Target, an amidohydrolase family protein: MFIDIHVHVRRQPGFPRNWLGETFATPEQLISMYDERSIDAGVILPMVSPEGLRVPQSLENVLLTCYEYPSRFIPFCNLDPRMITNTPDAPLDEFLLFYQDKGCKGVGEIMANLPFDHPMVDNMFRCCEATSMPVIFHVATRIGGMYGLLDHRGLPLLDRALDKFPELTFLGHSQAFWSEIAPIDNDELRGHYPTGPIESPGRVVTLMRNHDNLHGDLSAKSGFNAISRDREFGISFMNEFQDRLYFGTDITSPRTTTPLVDYLIELRDHGELSASVFKKIARGNAKRLLGI

Starting minibinder, 83 residues: SIVEEMRNELKALYGKFKKAAANGEVNFKVLEEFIKQGRAIDVKYGADKDDTFNADAEVLQIQRDFERDLKEMKRKLEREAAQ

Predicted structure:
Amino acid sequence: MFIDIHVHVRRQPGFPRNWLGETFATPEQLISMYDERSIDAGVILPMVSPEGLRVPQSLENVLLTCYEYPSRFIPFCNLDPRMITNTPDAPLDEFLLFYQDKGCKGVGEIMANLPFDHPMVDNMFRCCEATSMPVIFHVATRIGGMYGLLDHRGLPLLDRALDKFPELTFLGHSQAFWSEIAPIDNDELRGHYPTGPIESPGRVVTLMRNHDNLHGDLSAKSGFNAISRDREFGISFMNEFQDRLYFGTDITSPRTTTPLVDYLIELRDHGELSASVFKKIARGNAKRLLGI
Amino acid sequence: SIVEEMRNELKALYGKFKKAAANGEVNFKVLEEFIKQGRAIDVKYGADKDDTFNADAEVLQIQRDFERDLKEMKRKLEREAAQ
């Protein structure tokens, strides 16, 4: 039923991912979770930036996992803008082509805590555009103490990147992206989960209307909140952008909840979302984007 | 503020844990319940996916102290079960 655009997994548990002693899900645990949720396949997003986790993940380990379960997992590659030469002219396109030849279908999750318009980030986007590698990125509200590319209220740096790289598909993710589905009156709300009705379109809506290369990753609590906080607005948003929205889970541990699964099924079964729009968001858009 | 709310919930949960531990009231079931409640706080404030609250020095200190005490309690319970 579903193709998951956004999942993290580790072959072996390793060092705990948080202060509670939790570990990433193993491939077998993730397959069990997928079978319980009618999820046919998932895109594994490697974590490579030191800001995003206690221990980085090797791309080779991700590839081995995908080779072990070729019907269930699809690899992304990933990189950090500072890799290779730590300069804004690093040949990141050569790196990307190497992993594209190994079967990687895109780049993500970008977690480097640099300004969205940093020269090395621009070089990374240029190289992703040159290799036709779609990008999933995390938006941060500050430098230090978090991961993701720094942007400001209204997403002005993303706006400029979308203009600068019109042939690159950007898939937006995180609290600081999805909170802007509605207007933001208070900067503190950007990094969280605003609730309540959406009285007018936020910057995510206007950016998606103005830029065909901006797509939406509905994974995690942030993606679910964006389309569920106002049921009618969420349905209208999914209808308008039906070709550029993607089901995802952002499963990281065996305890991760996936409320988007049941929510989308409910909307379809109640006739609130058409079968056609449901199929696009659940799997069709991912199949078209990734050539699978 | 949202950071103050998370800080207060973490302080309260850690205070309950320290009291239960001091009174000898923590077994494996109770330990798992504290871990579950800690996760619920992280999910509520989005800290399980983002490091937004990791930059708040007091939140970080509570998490470090609580993590240390959770590990020590788990090792204690494992030693007792092995006897």

The site consists mostly of target loops. They present a hydrophobic patch at Trp19 and Leu20, charged side chains at Arg17, Glu22, Asp250 and Arg255, and a stretch from Arg142 to Tyr147 with backbone groups available for hydrogen bonding. The binder meets them with three helices and the loop between helices 2 and 3. All structures and binding effects here are computed rather than measured, so they may be mistaken.

Each design mutates the parent sequence, meaning the best binder so far, and is compared with it.

## Design 1: p.Phe66Val and p.Leu70Tyr

In binder helix 3, Phe66 rests against target Trp19, while Leu70 only grazes it. Would p.Phe66Val with p.Leu70Tyr hurt the binder's grip on the target?

Result: Yes, binding is predicted to weaken. The variant has no reliable bound pose, so its contacts are unknown. Valine may cover the tryptophan less well than an aromatic ring does, but either mutation could be responsible.

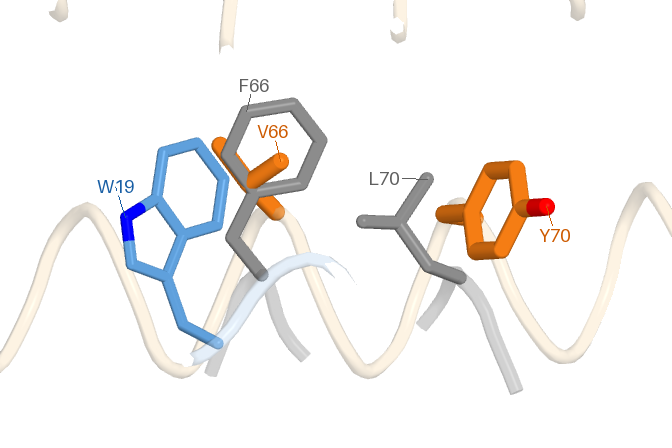
Mutations p.Phe66Val and p.Leu70Tyr beside target Trp19, with old side chains in gray, new ones in orange and the target in blue. Throughout, dashed lines are the polar contacts of just the one model drawn; the description keeps to bonds found in a majority of the models.

## Design 2: p.Lys44Gln and p.Leu70Glu

The backbone of Lys44, in binder helix 2, hydrogen-bonds to target Lys221, and binder Leu70 lies at the edge of target Trp19. With p.Lys44Gln and p.Leu70Glu, would you expect a stronger or weaker binder?

Result: Weaker, by prediction. No dependable placement on the target emerges. A carboxylate may be unwelcome beside the hydrophobic patch, although this pair cannot separate the two effects.

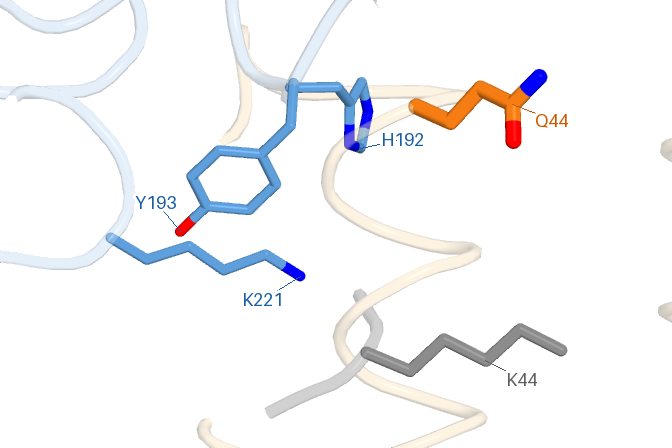
Mutation p.Lys44Gln, laid onto the parent's pose, near target His192, Tyr193 and Lys221.

## Design 3: p.Asp50Gly

Asp50, in the binder's loop, makes only glancing contact with target Tyr147. Would p.Asp50Gly bind better or worse than the parent sequence?

Result: Better in the prediction, and the mutation is carried forward. Gly50 forms a backbone-to-backbone hydrogen bond with target Tyr147. Binder Asn54 also settles against target Gly145, while binder Arg39 stops packing against target Glu22. Glycine has no side chain and permits unusual backbone angles, which probably lets the two loops draw together.

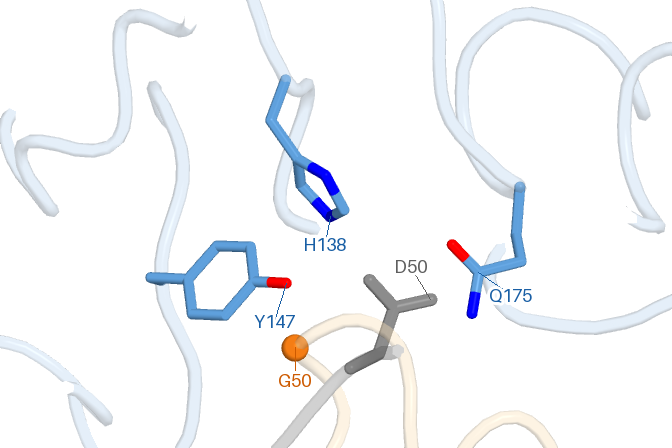
Mutation p.Asp50Gly with target His138, Tyr147 and Gln175.

## Design 4: p.Ile2Arg

Ile2, in binder helix 1, lies against target Glu188 and His192, and its backbone hydrogen-bonds to that glutamate. Would p.Ile2Arg loosen the binder's hold?

Result: Yes, the modelled hold is weaker. Arg2 stays against His192 but loses both interactions with Glu188 and forms no salt bridge in exchange. Hydrogen bonds also shift in and around the binder's loop. The fit of a compact hydrophobic side chain seems to matter more here than an opposite charge.

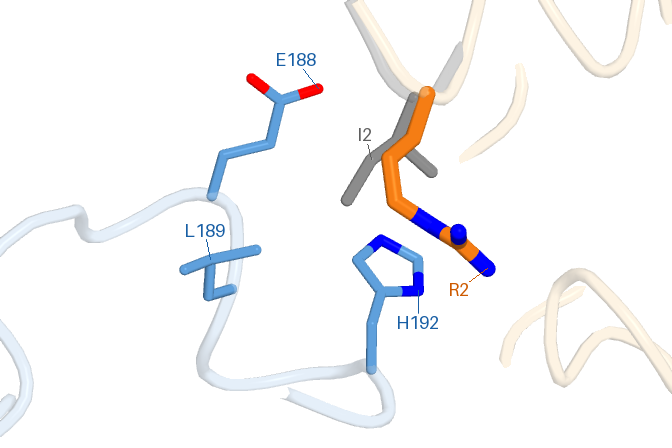
Mutation p.Ile2Arg with target Glu188, Leu189 and His192.

## Design 5: p.Asp51Glu

Binder loop residue Asp51 brushes target Arg142, Gly145, Met146, Gln175 and Gly191. If p.Asp51Glu is made, would you call the binder stronger or weaker?

Result: Neither; predicted binding is comparable, and the parent sequence stays. Glu51 leans on target Gly191, while the backbone bond from binder Lys44 to target Lys221 disappears. The charge is unchanged, and the extra length appears to be tolerated without adding much.

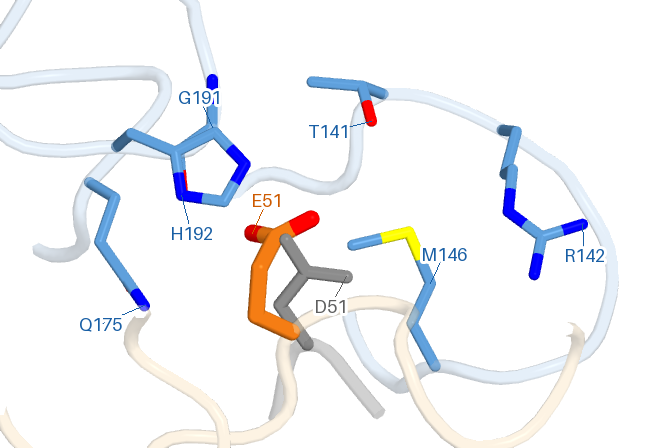
Mutation p.Asp51Glu with target Arg142, Met146, Gln175 and Gly191.

## Design 6: p.Gly46Trp

Gly46, at the start of the binder's loop, hydrogen-bonds through its backbone to target Gln175. Would p.Gly46Trp bind better or worse than the parent sequence?

Result: Far worse, as computed, with no trustworthy pose. The largest side chain may find no room where the backbone comes so near the target, or the turn out of helix 2 may need glycine's flexibility.

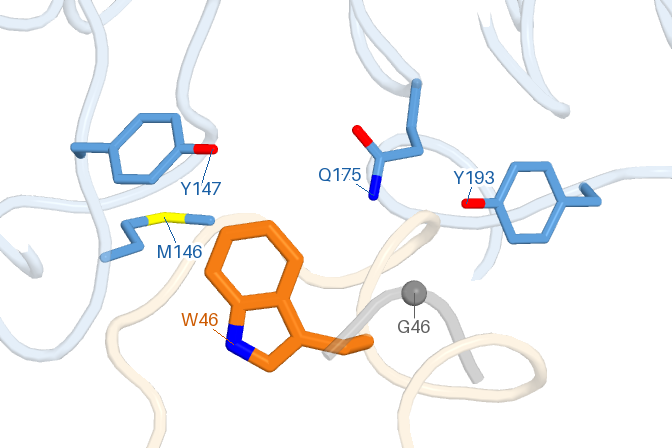
Mutation p.Gly46Trp, laid onto the parent's pose, with target Met146, Tyr147, Gln175 and Tyr193.

## Design 7: p.Glu32His and p.Asp48Leu

Glu32, in binder helix 2, forms a salt bridge with target Arg255, and binder loop residue Asp48 lightly touches target Arg17. Would p.Glu32His with p.Asp48Leu hurt the grip?

Result: Yes, a large loss of binding is predicted, and the binder cannot be placed with confidence. Each mutation removes a negative charge near a target arginine. Lost electrostatic attraction is a plausible cause, but the share of each mutation is unknown.

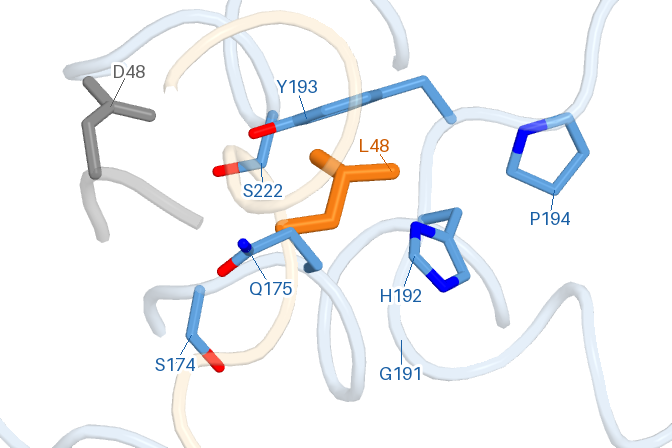
Mutation p.Asp48Leu, laid onto the parent's pose, with target Gln175, Gly191, His192 and Tyr193.

## Design 8: p.Lys36Asp

Lys36, in binder helix 2, has no lasting contact with the target. Would p.Lys36Asp make a stronger or weaker binder?

Result: Stronger, by prediction, and it joins the parent sequence. Asp36 forms a salt bridge with target Arg255. Turning a positive charge into a negative one near that arginine apparently outweighs the loss of backbone hydrogen bonds from binder Lys44 and Thr52 to target Lys221 and Arg142, respectively.

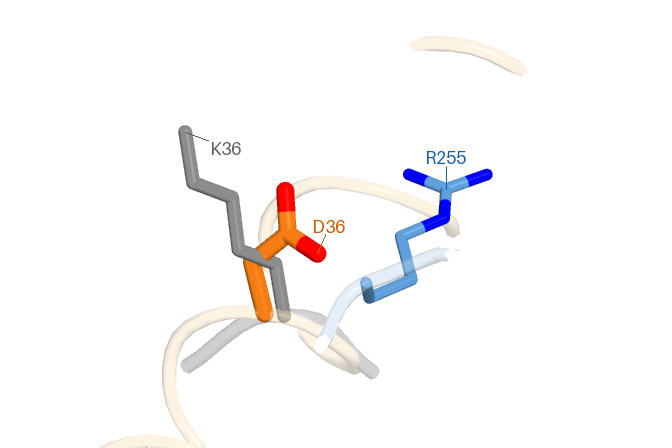
Mutation p.Lys36Asp with target Arg255.

## Design 9: p.Glu67Gly

Glu67, in binder helix 3, presses against target Trp19 and forms a salt bridge with target Arg54. Would p.Glu67Gly bind better or worse than the parent sequence?

Result: Better, as modelled, so the mutation is kept. Gly67 gives up the salt bridge and scarcely reaches Trp19. Binder Asp42 now packs against that tryptophan, while binder Asp51 loses its packing against target Met146. These contacts do not readily explain the gain.

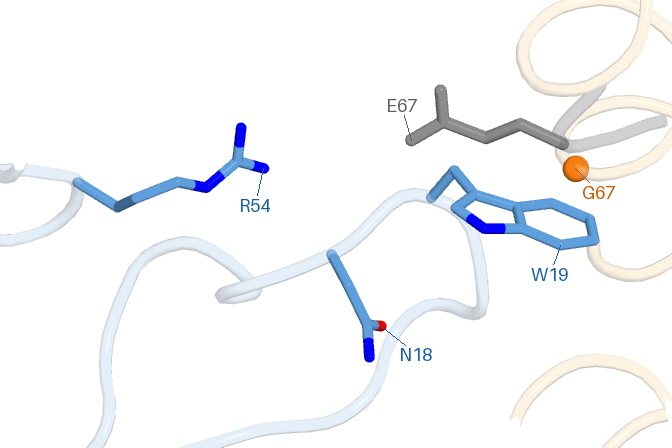
Mutation p.Glu67Gly with target Asn18, Trp19 and Arg54.

## Design 10: p.Met6Tyr and p.Phe53His

Met6, in binder helix 1, makes no consistent target contact, and binder loop residue Phe53 rests on target His192. Would p.Met6Tyr with p.Phe53His weaken the binder's hold?

Result: No, the hold is expected to improve, and both mutations are carried forward. Tyr6 just reaches target Trp19, and His53 skims target Arg142, Gly145 and His192. Binder Thr52 gains a hydrogen bond to the backbone of target Gly145, and the bond between binder Gly50 and target Tyr147 reappears, though binder Asp42 no longer packs against Trp19. The loop may sit better, but neither mutation can be credited alone.

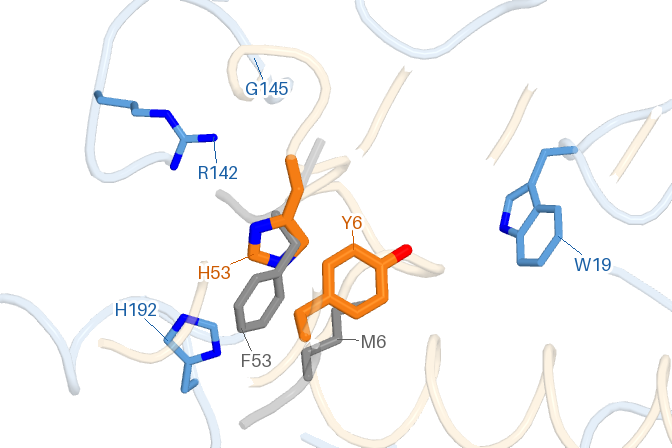
Mutations p.Phe53His and p.Met6Tyr with target Trp19, Arg142, Gly145 and His192.

## Design 11: p.Asp48Arg

Asp48, in the binder's loop, sits just within reach of target Arg17. With p.Asp48Arg, would you expect a stronger or weaker binder?

Result: Much weaker in the prediction. Arg48 puts a positive charge close to Arg17. Binder Lys49 loses its packing and hydrogen bond with target Asp250, and binder Gly50 loses its backbone pairing with target Tyr147. Repulsion probably displaces the loop, which suggests that charge can matter even where contact is faint.

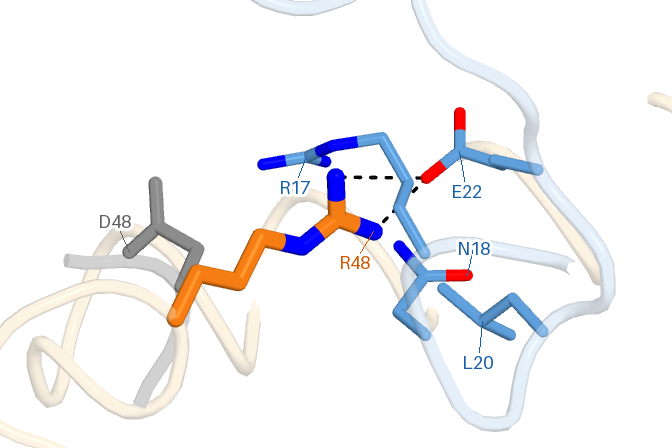
Mutation p.Asp48Arg with target Arg17, Asn18, Leu20 and Glu22.

## Design 12: p.Leu70Glu

Leu70, in binder helix 3, now grazes both Trp19 and Leu20 of the target. Would p.Leu70Glu alone bind better or worse than the parent sequence?

Result: Worse, as computed. Glu70 keeps the same light contacts, and binder Thr52 loses its hydrogen bond to target Gly145. The local contacts explain little, but a charged group may be costly to place beside nonpolar side chains.

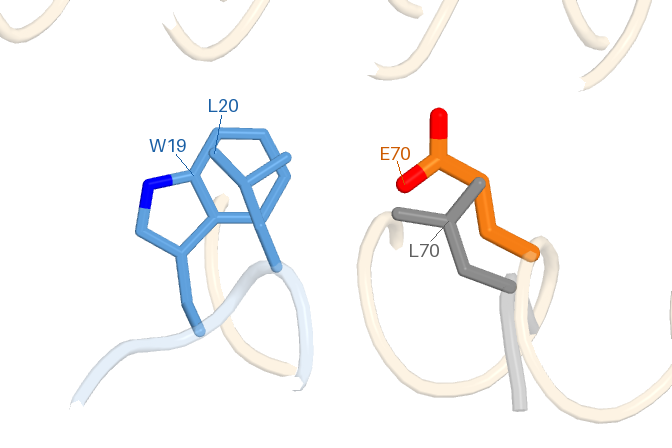
Mutation p.Leu70Glu with target Trp19 and Leu20.

## Design 13: p.Leu70Arg

The parent sequence still has Leu70 at the rim of target Trp19 and Leu20. Would p.Leu70Arg hurt the grip?

Result: Yes, predicted binding weakens. Arg70 packs against target Leu20 and hydrogen-bonds to its backbone, while binder Arg39 shifts from target Arg255 toward Arg17 and Thr256. Added contacts need not bring a gain. Since both charges fare worse at position 70, it seems to prefer leucine's nonpolar character.

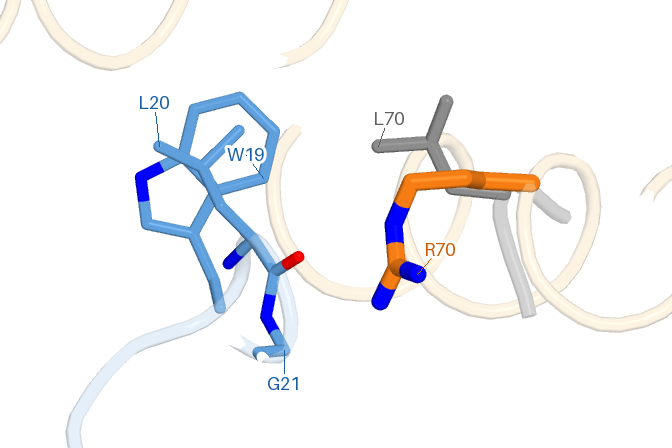
Mutation p.Leu70Arg with target Trp19, Leu20 and Gly21.

## Design 14: p.Arg39Ala and p.Gly67Phe

Arg39, in binder helix 2, forms a salt bridge with target Glu22 and lies against the like-charged target Arg255. Binder Gly67, in helix 3, hardly touches target Trp19. Would p.Arg39Ala with p.Gly67Phe give a stronger or weaker binder?

Result: Far weaker, by prediction. Ala39 loses the salt bridge and only brushes target Leu20 and Arg255, while Phe67 covers target Trp19, Leu20 and Gly21. The lost bridge may outweigh the new packing, or bulk at position 67 may itself be unfavorable.

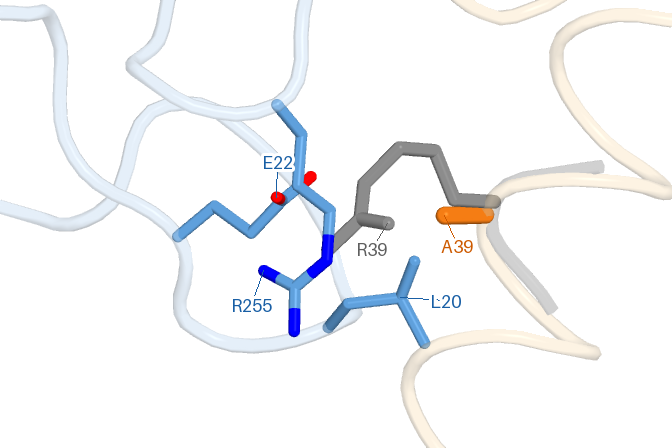
Mutation p.Arg39Ala with target Leu20, Glu22 and Arg255.

## Design 15: p.Lys49Arg and p.Leu70Ala

Binder loop residue Lys49 holds target Asp250 through packing, a salt bridge and a hydrogen bond, and its backbone bonds to target Gln175. Binder Leu70 skirts target Trp19 and Leu20. Would p.Lys49Arg with p.Leu70Ala bind better or worse than the parent sequence?

Result: Much worse, as modelled. Arg49 keeps the Asp250 interactions and bonds through its backbone to target Tyr147, but comes close to the positive target Arg17. Binder Gly50 and Thr52 lose hydrogen bonds to target Tyr147 and Gly145, and Ala70 has no stable contact. The larger cation may unsettle the loop, though trimming the leucine could also contribute.

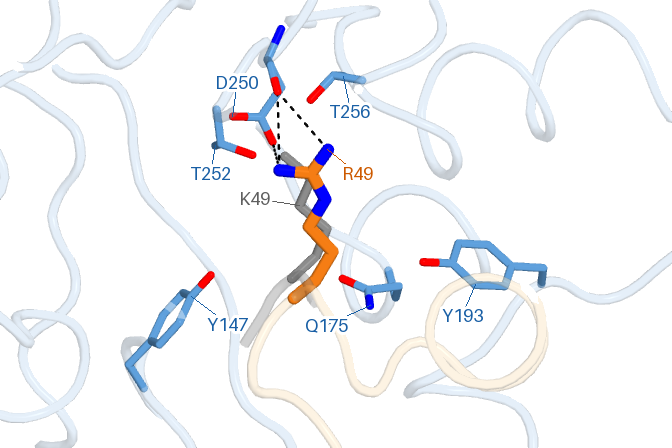
Mutation p.Lys49Arg with target Tyr147, Gln175, Tyr193 and Asp250.

## The final design

The best sequence is design 10: SIVEEYRNELKALYGKFKKAAANGEVNFKVLEEFIDQGRAIDVKYGADKGDTHNADAEVLQIQRDFGRDLKEMKRKLEREAAQ

It carries p.Met6Tyr, p.Lys36Asp, p.Asp50Gly, p.Phe53His and p.Glu67Gly. It is predicted to bind far better than the start, with a confidently modelled interface.

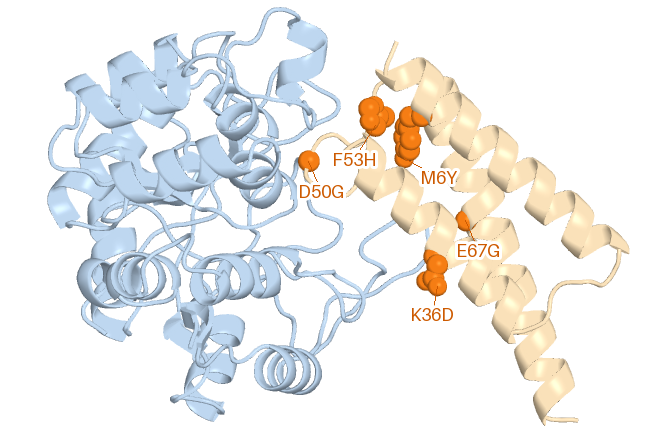
The whole final complex, with the target pale blue, the binder pale orange and side chains that differ from the start as orange spheres.

## What this target wants

The predictions favor a binder loop that lies close to the target's backbone. Binder Gly50 pairs with target Tyr147 and Thr52 with target Gly145, while Lys49 and Asp51 form salt bridges with target Asp250 and Arg142. Glycine is favored over tryptophan at binder position 46, and position 51 accepts either acid.

On helix 2, they favor complementary charges: aspartate at 36 for target Arg255 and, probably, arginine at 39 for target Glu22. Binder Ile2 suits target Glu188 and His192. Target Trp19 is surrounded by binder Leu10, Gln63 and Phe66, with a hydrogen bond to Asp42, although no design tests these individually. Nearby, glycine is favored at binder position 67 and leucine at 70. Tyr6 and His53 are supported only as a pair.

The predictions argue against arginine at binder position 2, bulk at 46, either charge at 70, and arginine close to target Arg17, clearly at 48 and possibly at 49.